# A nanobody against a helical face of profilin

Let us begin with an asparagine, a polar side chain that sat on a helix right beside an alanine and a leucine. It belonged to a fish profilin, from Clupeocephala, and the surface around it was the site for a designed nanobody.

The target sequence was: MADWADYIKVTLKDKLIKDVAVVGFYNNKAVWASKPGGLMAAISPLEVDALVGRDRGILLKMGATVGGQKVLVIRDCMVGSESEPHFVDLRTKGTDGMAITVVQTQKALVVLMGKRGVHAALINNKACAMAHYLKDHGV

The starting nanobody was: EVQLVESGGGQVETGGSLRLSCQASGSLESLSLVAWFRQRPGKEREFVATIEKRGDITTYGSSVKGRFTISRDNAKSTVYLQMNSLKPEDTAVYYCYALSAIFTSWGQGTQVTVSS

Here is the predicted structure of the unmutated complex.
């Protein structure tokens, strides 16, 4: 996969996936690639800081968002974990809660959102496999 | 793209057991996850179980937990779904799903019918 657009397109061929983004978290916290018109395309630098920052409490407080979507933290393995992969599992608030997993690579975050009813374990595993793929390609 | 072939479906009475197989065209070691889904009559395809490559970590849907067991045999490139204490509501077409890096594959499905 040599092209970010192709990476996004292949990911979205999976009917279980609602949204995807690849976001820089290093010097430039910009969205490198995303589903056109998708919710995760709206991820902000402040949201990136909350996802990767040492103060894990920012994500736990009421009103925390990712891509403007209010979320609850389900499992946080992003910071301080000895084991790879480094990720956080989230769920959108509301009656139609959707699973979100954010996985850290060397240079970026893979942000993956499942469709309504898709089990969080699948979203976590796919996001981690996607991040592993990027790491194997120098990202 | 890995190809997946399901087998082992059939008709069984309530309370019975079946074992489904999902054979992959390549090594299971290239797959980060294999899962089973099912589609009950008139319903959307729903999650049943997963097994992850590392650690053989398994996860189950709430309606099957305690009754179904997913496992794998790397030498045979096959993932199994052992279904015990079957109920009429388990009647469905069962599909195998596999994840290889960013690519996904679905099998064609195998019919399971549980009679009263």
């Amino acid at each position: 996969m040599a092209d970010w657009a192709d990476y996004i397109k292949v990911t979205l061929k999976d009917k279980l996936i609602k949204d995807v983004a690849v976001v820089g978290f290093y010097n430039n916290k910009a969205v490198w690639a995303s589903k056109p018109g998708g919710l995760m395309a709206a991820i902000s630098p402040l949201e990136v800081d909350a996802l990767v920052g040492r103060d894990r409490g920012i994500l736990l407080k009421m009103g925390a968002t990712v891509g403007g979507q209010k979320v609850l933290v389900i499992r946080d393995c992003m910071v301080g974990s000895e084991s790879e992969p480094h990720f956080v599992d989230l769920r959108t608030k509301g009656t139609d809660g959707m699973a979100i997993t954010v996985v850290q690579t060397q240079k970026a975050l893979v942000v993956l959102m499942g469709k309504r009813g898709v089990h969080a374990a699948l979203i976590n595993n796919k996001a981690c496999a996607m991040a592993h793929y990027l790491k194997d390609h120098g990202v | 793209e890995v190809q997946l072939v399901e087998s082992g479906g059939g008709q069984v009475e309530t309370g019975g057991s079946l074992r489904l197989s999902c054979q992959a065209s390549g090594s299971l070691e290239s797959l980060s996850l294999v899962a089973w889904f099912r589609q009950r009559p008139g319903k959307e395809r729903e999650f049943v179980a997963t097994i992850e490559k590392r650690g053989d970590i398994t996860t189950y849907g709430s309606s099957v937990k305690g009754r179904f067991t997913i496992s794998r045999d790397n030498a045979k490139s096959t993932v199994y779904l052992q279904m015990n204490s079957l109920k009429p509501e388990d009647t469905a077409v069962y599909y195998c799903y596999a994840l290889s890096a960013i690519f996904t594959s679905w099998g064609q499905g195998t019919q399971v019918t549980v009679s009263s």

Residues were numbered sequentially along each chain, not by an antibody scheme. All structures and outcomes came from computation, and none was measured in the laboratory.

That asparagine was the target's N125, on a helical stretch with A121, L122, K126, A129 and Y133. Another helix supplied Y7 and V10, and loops added D14, L16 and H119. Each variant was made from the best design so far, which I will call the parent, and compared with it.

## The base of CDR3 and the helix face

We start with Y97R. The binder's Y97, at the base of CDR3, hydrogen-bonded to the target's D14 and rested against L16. This variant ranked far lower, and the starting design stayed the parent. No reliable binding arrangement emerged. Arginine might seem a natural partner for an aspartate, but its flexible, charged side chain was probably a poor substitute for a ring lying against leucine.

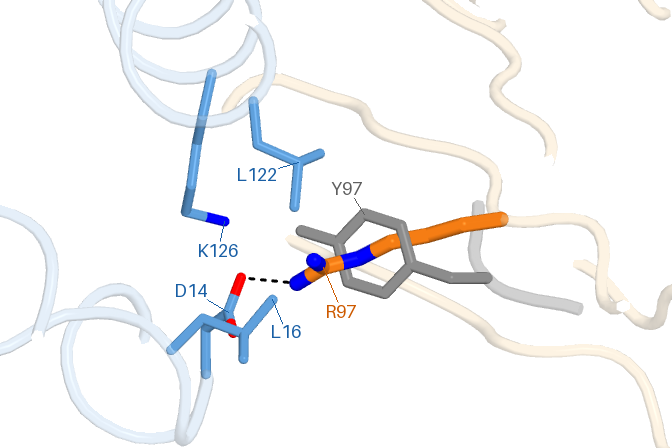
The Y97R swap near the target's D14, L16, L122 and K126, with the old side chain in gray, the new one in orange and target residues in blue. Only one of the repeated predictions is pictured each time, with dashes for its possible hydrogen bonds; the text follows the consensus of the predictions, so the two can differ.

Next came L33V/L99Q. The binder's L33, in CDR1, lay against the target's L122 and N125, while L99, in CDR3, touched N125 and K126. Predicted affinity increased greatly, and this became the parent.

V33 kept the same partners, and Q99 hydrogen-bonded to the backbone of the target's K126. Further along CDR3, the backbones of S100 and A101 bonded to the target's K126 and Y7, respectively, and A101 reached A129, although I102 lost touch with Y7, V10 and M130. An amide plausibly suited this polar patch better than leucine, but the swaps came together and neither could take sole credit.

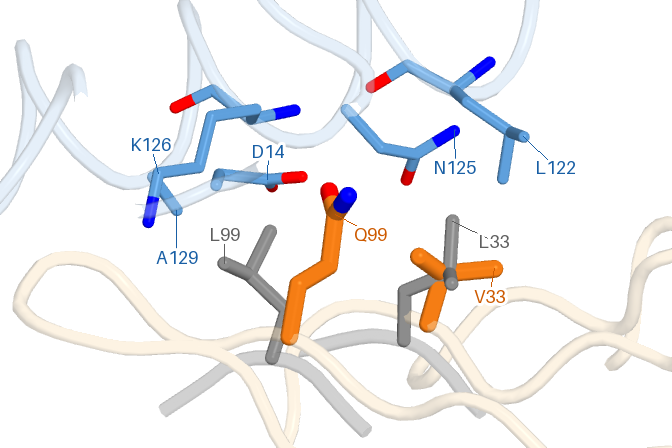
The L33V/L99Q swaps beside the target's D14, L122, N125, K126 and A129.

## The tip of CDR3 and its surroundings

Now consider A101P. The binder's alanine sat against the target's A129 and Y133, with its backbone bonded to Y7. The swap was computed to be strongly unfavorable and was dropped. Proline still touched A129 and Y133, but the bond to Y7 was gone. Proline has no backbone NH and restricts a loop's shape, and either property could have cost that bond.

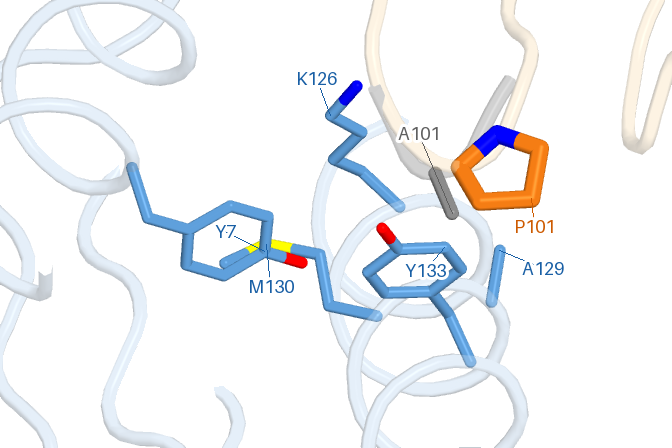
The A101P swap among the target's Y7, K126, A129, M130 and Y133.

A101S/T104V changed the same alanine along with the binder's T104, which leaned on the target's D14. The pair was predicted to bind worse, so the parent stood.

S101 only grazed A129 and Y133 and made no bond to Y7, while V104 remained against D14. The loop's contacts shifted: the binder's I102 regained V10 and M130 and formed a backbone bond to K126, as S100 lost its own. A hydroxyl added at a nonpolar spot, or one removed beside an aspartate, could have been responsible.

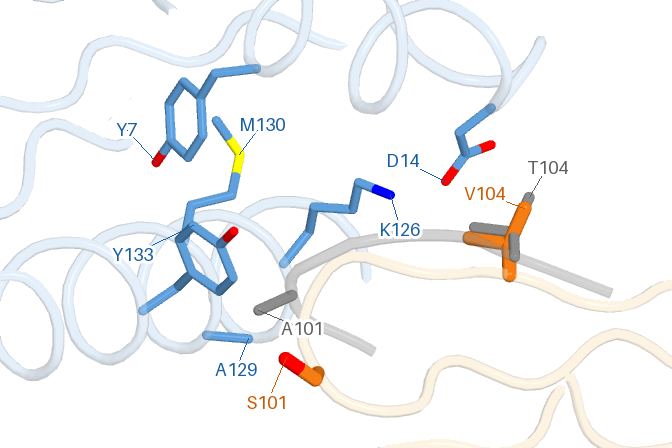
The A101S/T104V swaps with the target's Y7, D14, K126, A129, M130 and Y133.

In S32H/A101F, both side chains grew into rings. The binder's S32, in CDR1, had only brushed the target's N125 and A129, and A101 had held its place by Y7, A129 and Y133. Predicted affinity was much lower, and both swaps were discarded. The nanobody could not be placed with confidence. Crowding against the helix seemed likely, though it could have come from either ring.

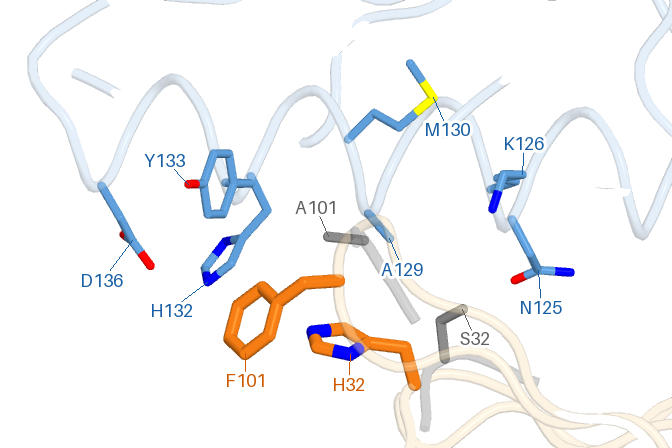
The S32H/A101F swaps along the target's N125, K126, A129, M130, H132, Y133 and D136.

Then came E29L/T104S. The binder's E29, in CDR1, had no lasting contact with profilin, and T104 lay against the target's D14. This variant ranked far higher and took over as the parent.

S104 now hydrogen-bonded to D14, and the binder's F103 settled against the target's V10, while F47 lost contact with L122. Without threonine's methyl group, the hydroxyl may have been freer to face the aspartate. L29 stayed clear of the target, so the contacts did not explain any share it had in the gain, and the swaps were never separated.

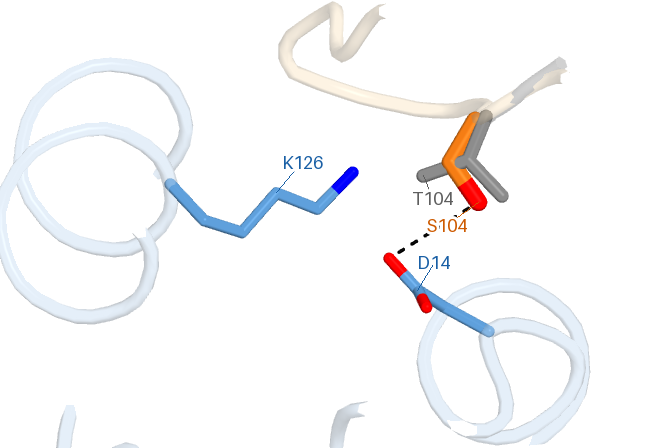
The T104S swap next to the target's D14 and K126.

## Position 97 and CDR2

Y97W returned to the binder's tyrosine, which in this parent bonded to the target's D14 and touched both D14 and L16. The predicted affinity fell sharply, and tyrosine stayed. The variant had no dependable docked structure. Tryptophan is aromatic too, but it is bulkier and carries its hydrogen-bond donor in a different place, so it probably could not reproduce the fit.

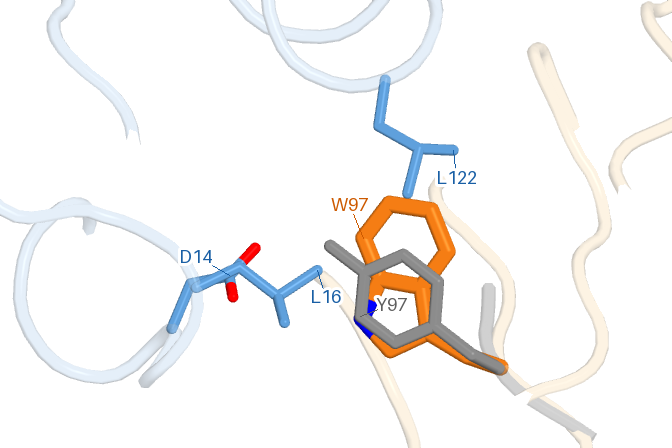
The Y97W swap beside the target's D14, L16 and L122.

Over in CDR2, E52I replaced a glutamate that touched the target's N125 and hydrogen-bonded to it. This design was predicted to bind far worse and was set aside. Isoleucine still touched N125, but its side chain could not form the bond. The binder's Q99 also lost a bond that it made in the parent to the backbone of L122, although F47 regained contact with that leucine. The asparagine apparently needed a polar partner here.

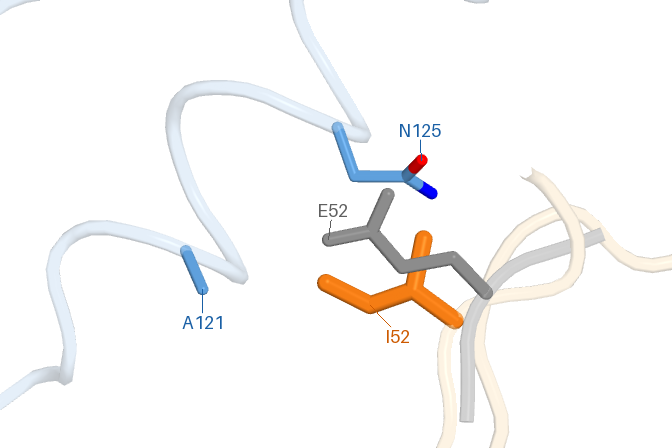
The E52I swap facing the target's A121 and N125.

Y97S put a small side chain in place of the ring that spanned the target's D14 and L16. It ranked far below the parent, which was kept. No convincing complex was obtained. Serine retained a hydroxyl, but presumably held it too far from D14 and left the space by L16 empty.

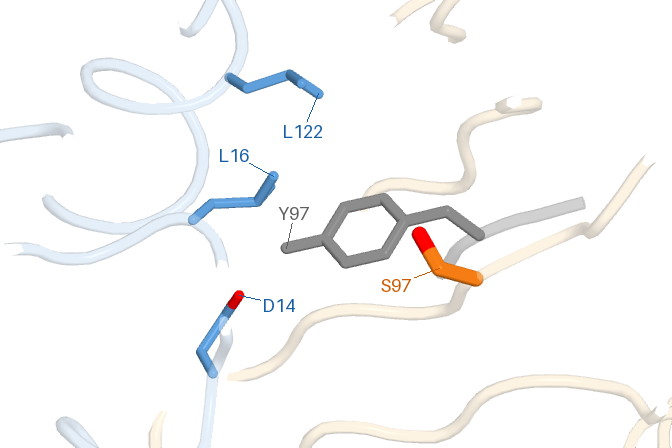
The Y97S swap near the target's D14, L16 and L122.

With T50R we return to CDR2, where the binder's threonine rested on the target's L122. The change was computed to be highly unfavorable and went no further. The binder's position became uncertain, leaving no contacts to interpret. A long, charged side chain would probably have been hard to bury against that leucine.

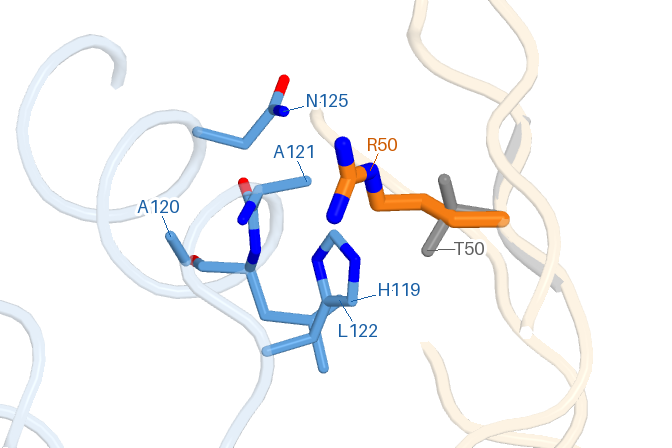
The T50R variant laid onto the earlier design's pose, with the target's H119, A120, A121, L122 and N125.

T50K/I102Y altered that same neighbor of L122 together with the binder's I102, which touched the target's Y133. Predicted affinity decreased steeply, leaving the parent unchanged. Here too the complex was poorly defined. Lysine may have shared arginine's difficulty, so this variant said little about tyrosine at 102 on its own.

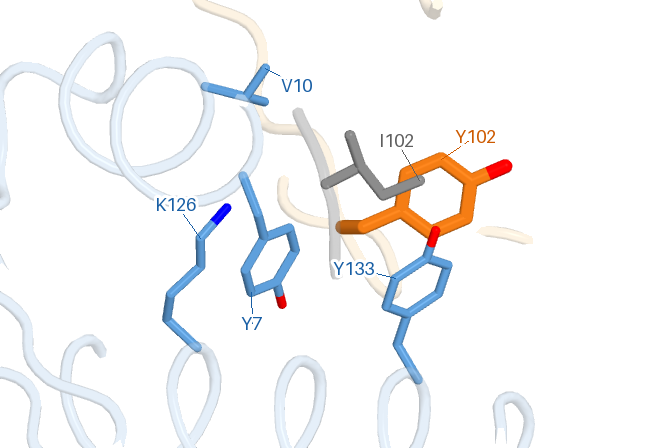
The I102Y swap among the target's Y7, V10, K126 and Y133.

Y97H offered a smaller, polar ring in place of the tyrosine at the target's D14 and L16. The variant was predicted to bind much worse, and the swap was not kept.

Histidine stayed against L16 but lost D14. The binder's Q99 bonded to D14 instead, giving up its bonds to the backbones of L122 and K126. Its F103 traded contact with V10 for a backbone bond to K126, and F47 touched L122 again. Of the residues tried at 97, only tyrosine appeared to have the shape and reach to serve both L16 and D14.

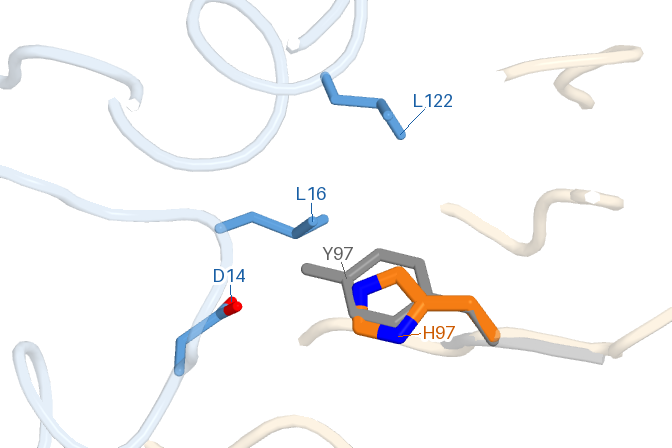
The Y97H swap with the target's D14, L16 and L122.

## CDR1 and the contact with D14

V33L restored the binder's original leucine, where valine had been touching the target's L122 and N125. Predicted affinity was higher, and this became the parent.

Leucine had the same partners, but the neighboring S32 now bonded to N125 through both backbone and side chain. The binder's T59 reached the target's A121, while Q99 lost its bond to the K126 backbone. The longer side chain may have seated CDR1 more favorably. In hindsight, this pointed to L99Q as the useful half of L33V/L99Q, although the background had changed since then.

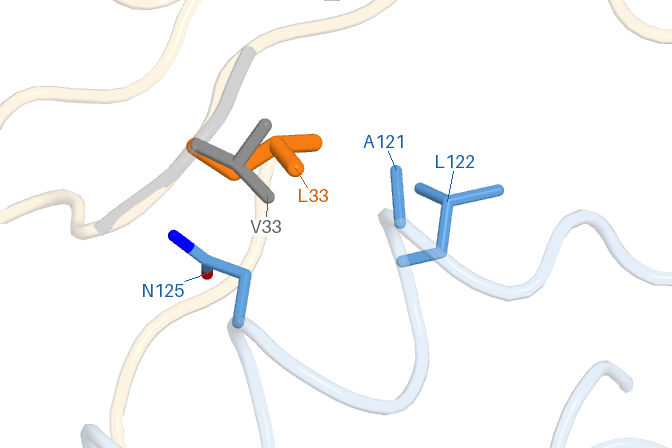
The V33L swap against the target's A121, L122 and N125.

S32T added a methyl group to the serine now bonded to the target's N125. Predicted affinity was essentially unchanged, and the parent kept its place. Threonine preserved the hydrogen bonding and touched A129, while the binder's T59 slipped off A121. Either small hydroxyl side chain seemed able to do the job.

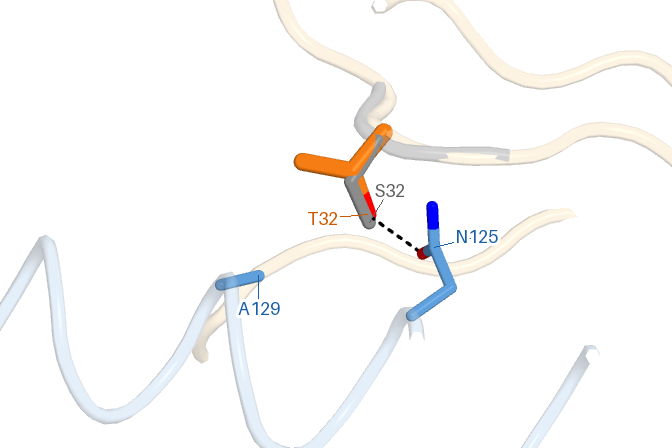
The S32T swap beside the target's N125 and A129.

S104G removed the binder's side chain that touched and hydrogen-bonded to the target's D14. It ranked much lower, so serine was retained.

Glycine scarcely reached D14 or K126. The binder's Q99 lost a bond to N125, S100 lost its backbone bond to K126, and T59 moved from A121 to H119. New contacts from F37 to the target's L16 and from I102 to Y7 did not compensate. Losing the hydroxyl and loosening the backbone probably unsettled CDR3.

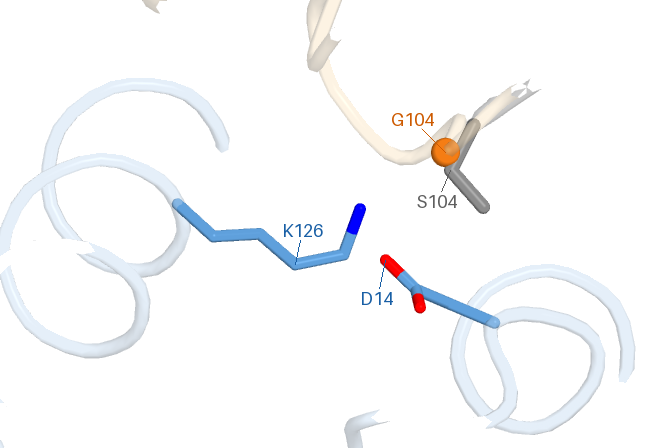
The S104G swap near the target's D14 and K126.

## The whole interface

The best design overall was the V33L variant, which differed from the start by E29L/L99Q/T104S. It was predicted to bind far better than the starting nanobody, with a confidently modelled interface.

Its sequence was: EVQLVESGGGQVETGGSLRLSCQASGSLLSLSLVAWFRQRPGKEREFVATIEKRGDITTYGSSVKGRFTISRDNAKSTVYLQMNSLKPEDTAVYYCYAQSAIFSSWGQGTQVTVSS

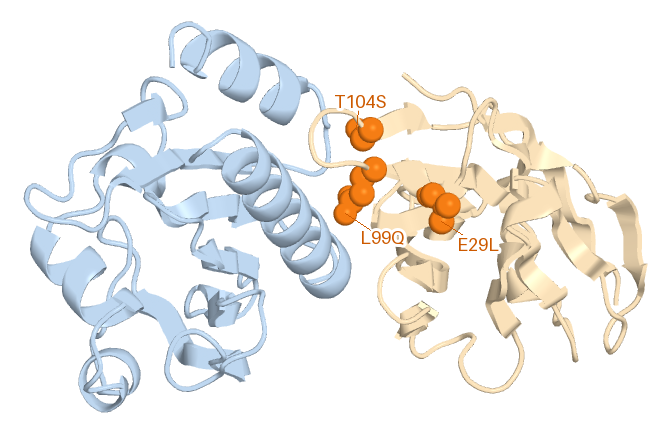
The final complex, with profilin in pale blue, the nanobody in pale orange and the side chains that differ from the start as orange spheres.

So what did this target want? The predictions favored polar partners around its N125: serine or threonine at binder position 32, glutamate at 52 and glutamine at 99, which also bonded to the L122 backbone. Against L122 itself, they favored leucine at 33 and a compact threonine at 50. At the target's D14, the preferred design used tyrosine at 97, which also covered L16, and serine at 104. Alanine at 101 fitted against A129 and Y133 and let the backbone bond to Y7.

Around these, the binder's F37, F47, I102, F103 and W106 supplied nonpolar contacts, and R54 bonded to the target's N124, though none was tested alone. The predictions argued against arginine, tryptophan, serine or histidine at 97, long positive side chains at 50, isoleucine at 52, proline at 101 and glycine at 104. Overall, they favored side chains sized to place a hydrogen bond while keeping the nearby nonpolar surface covered.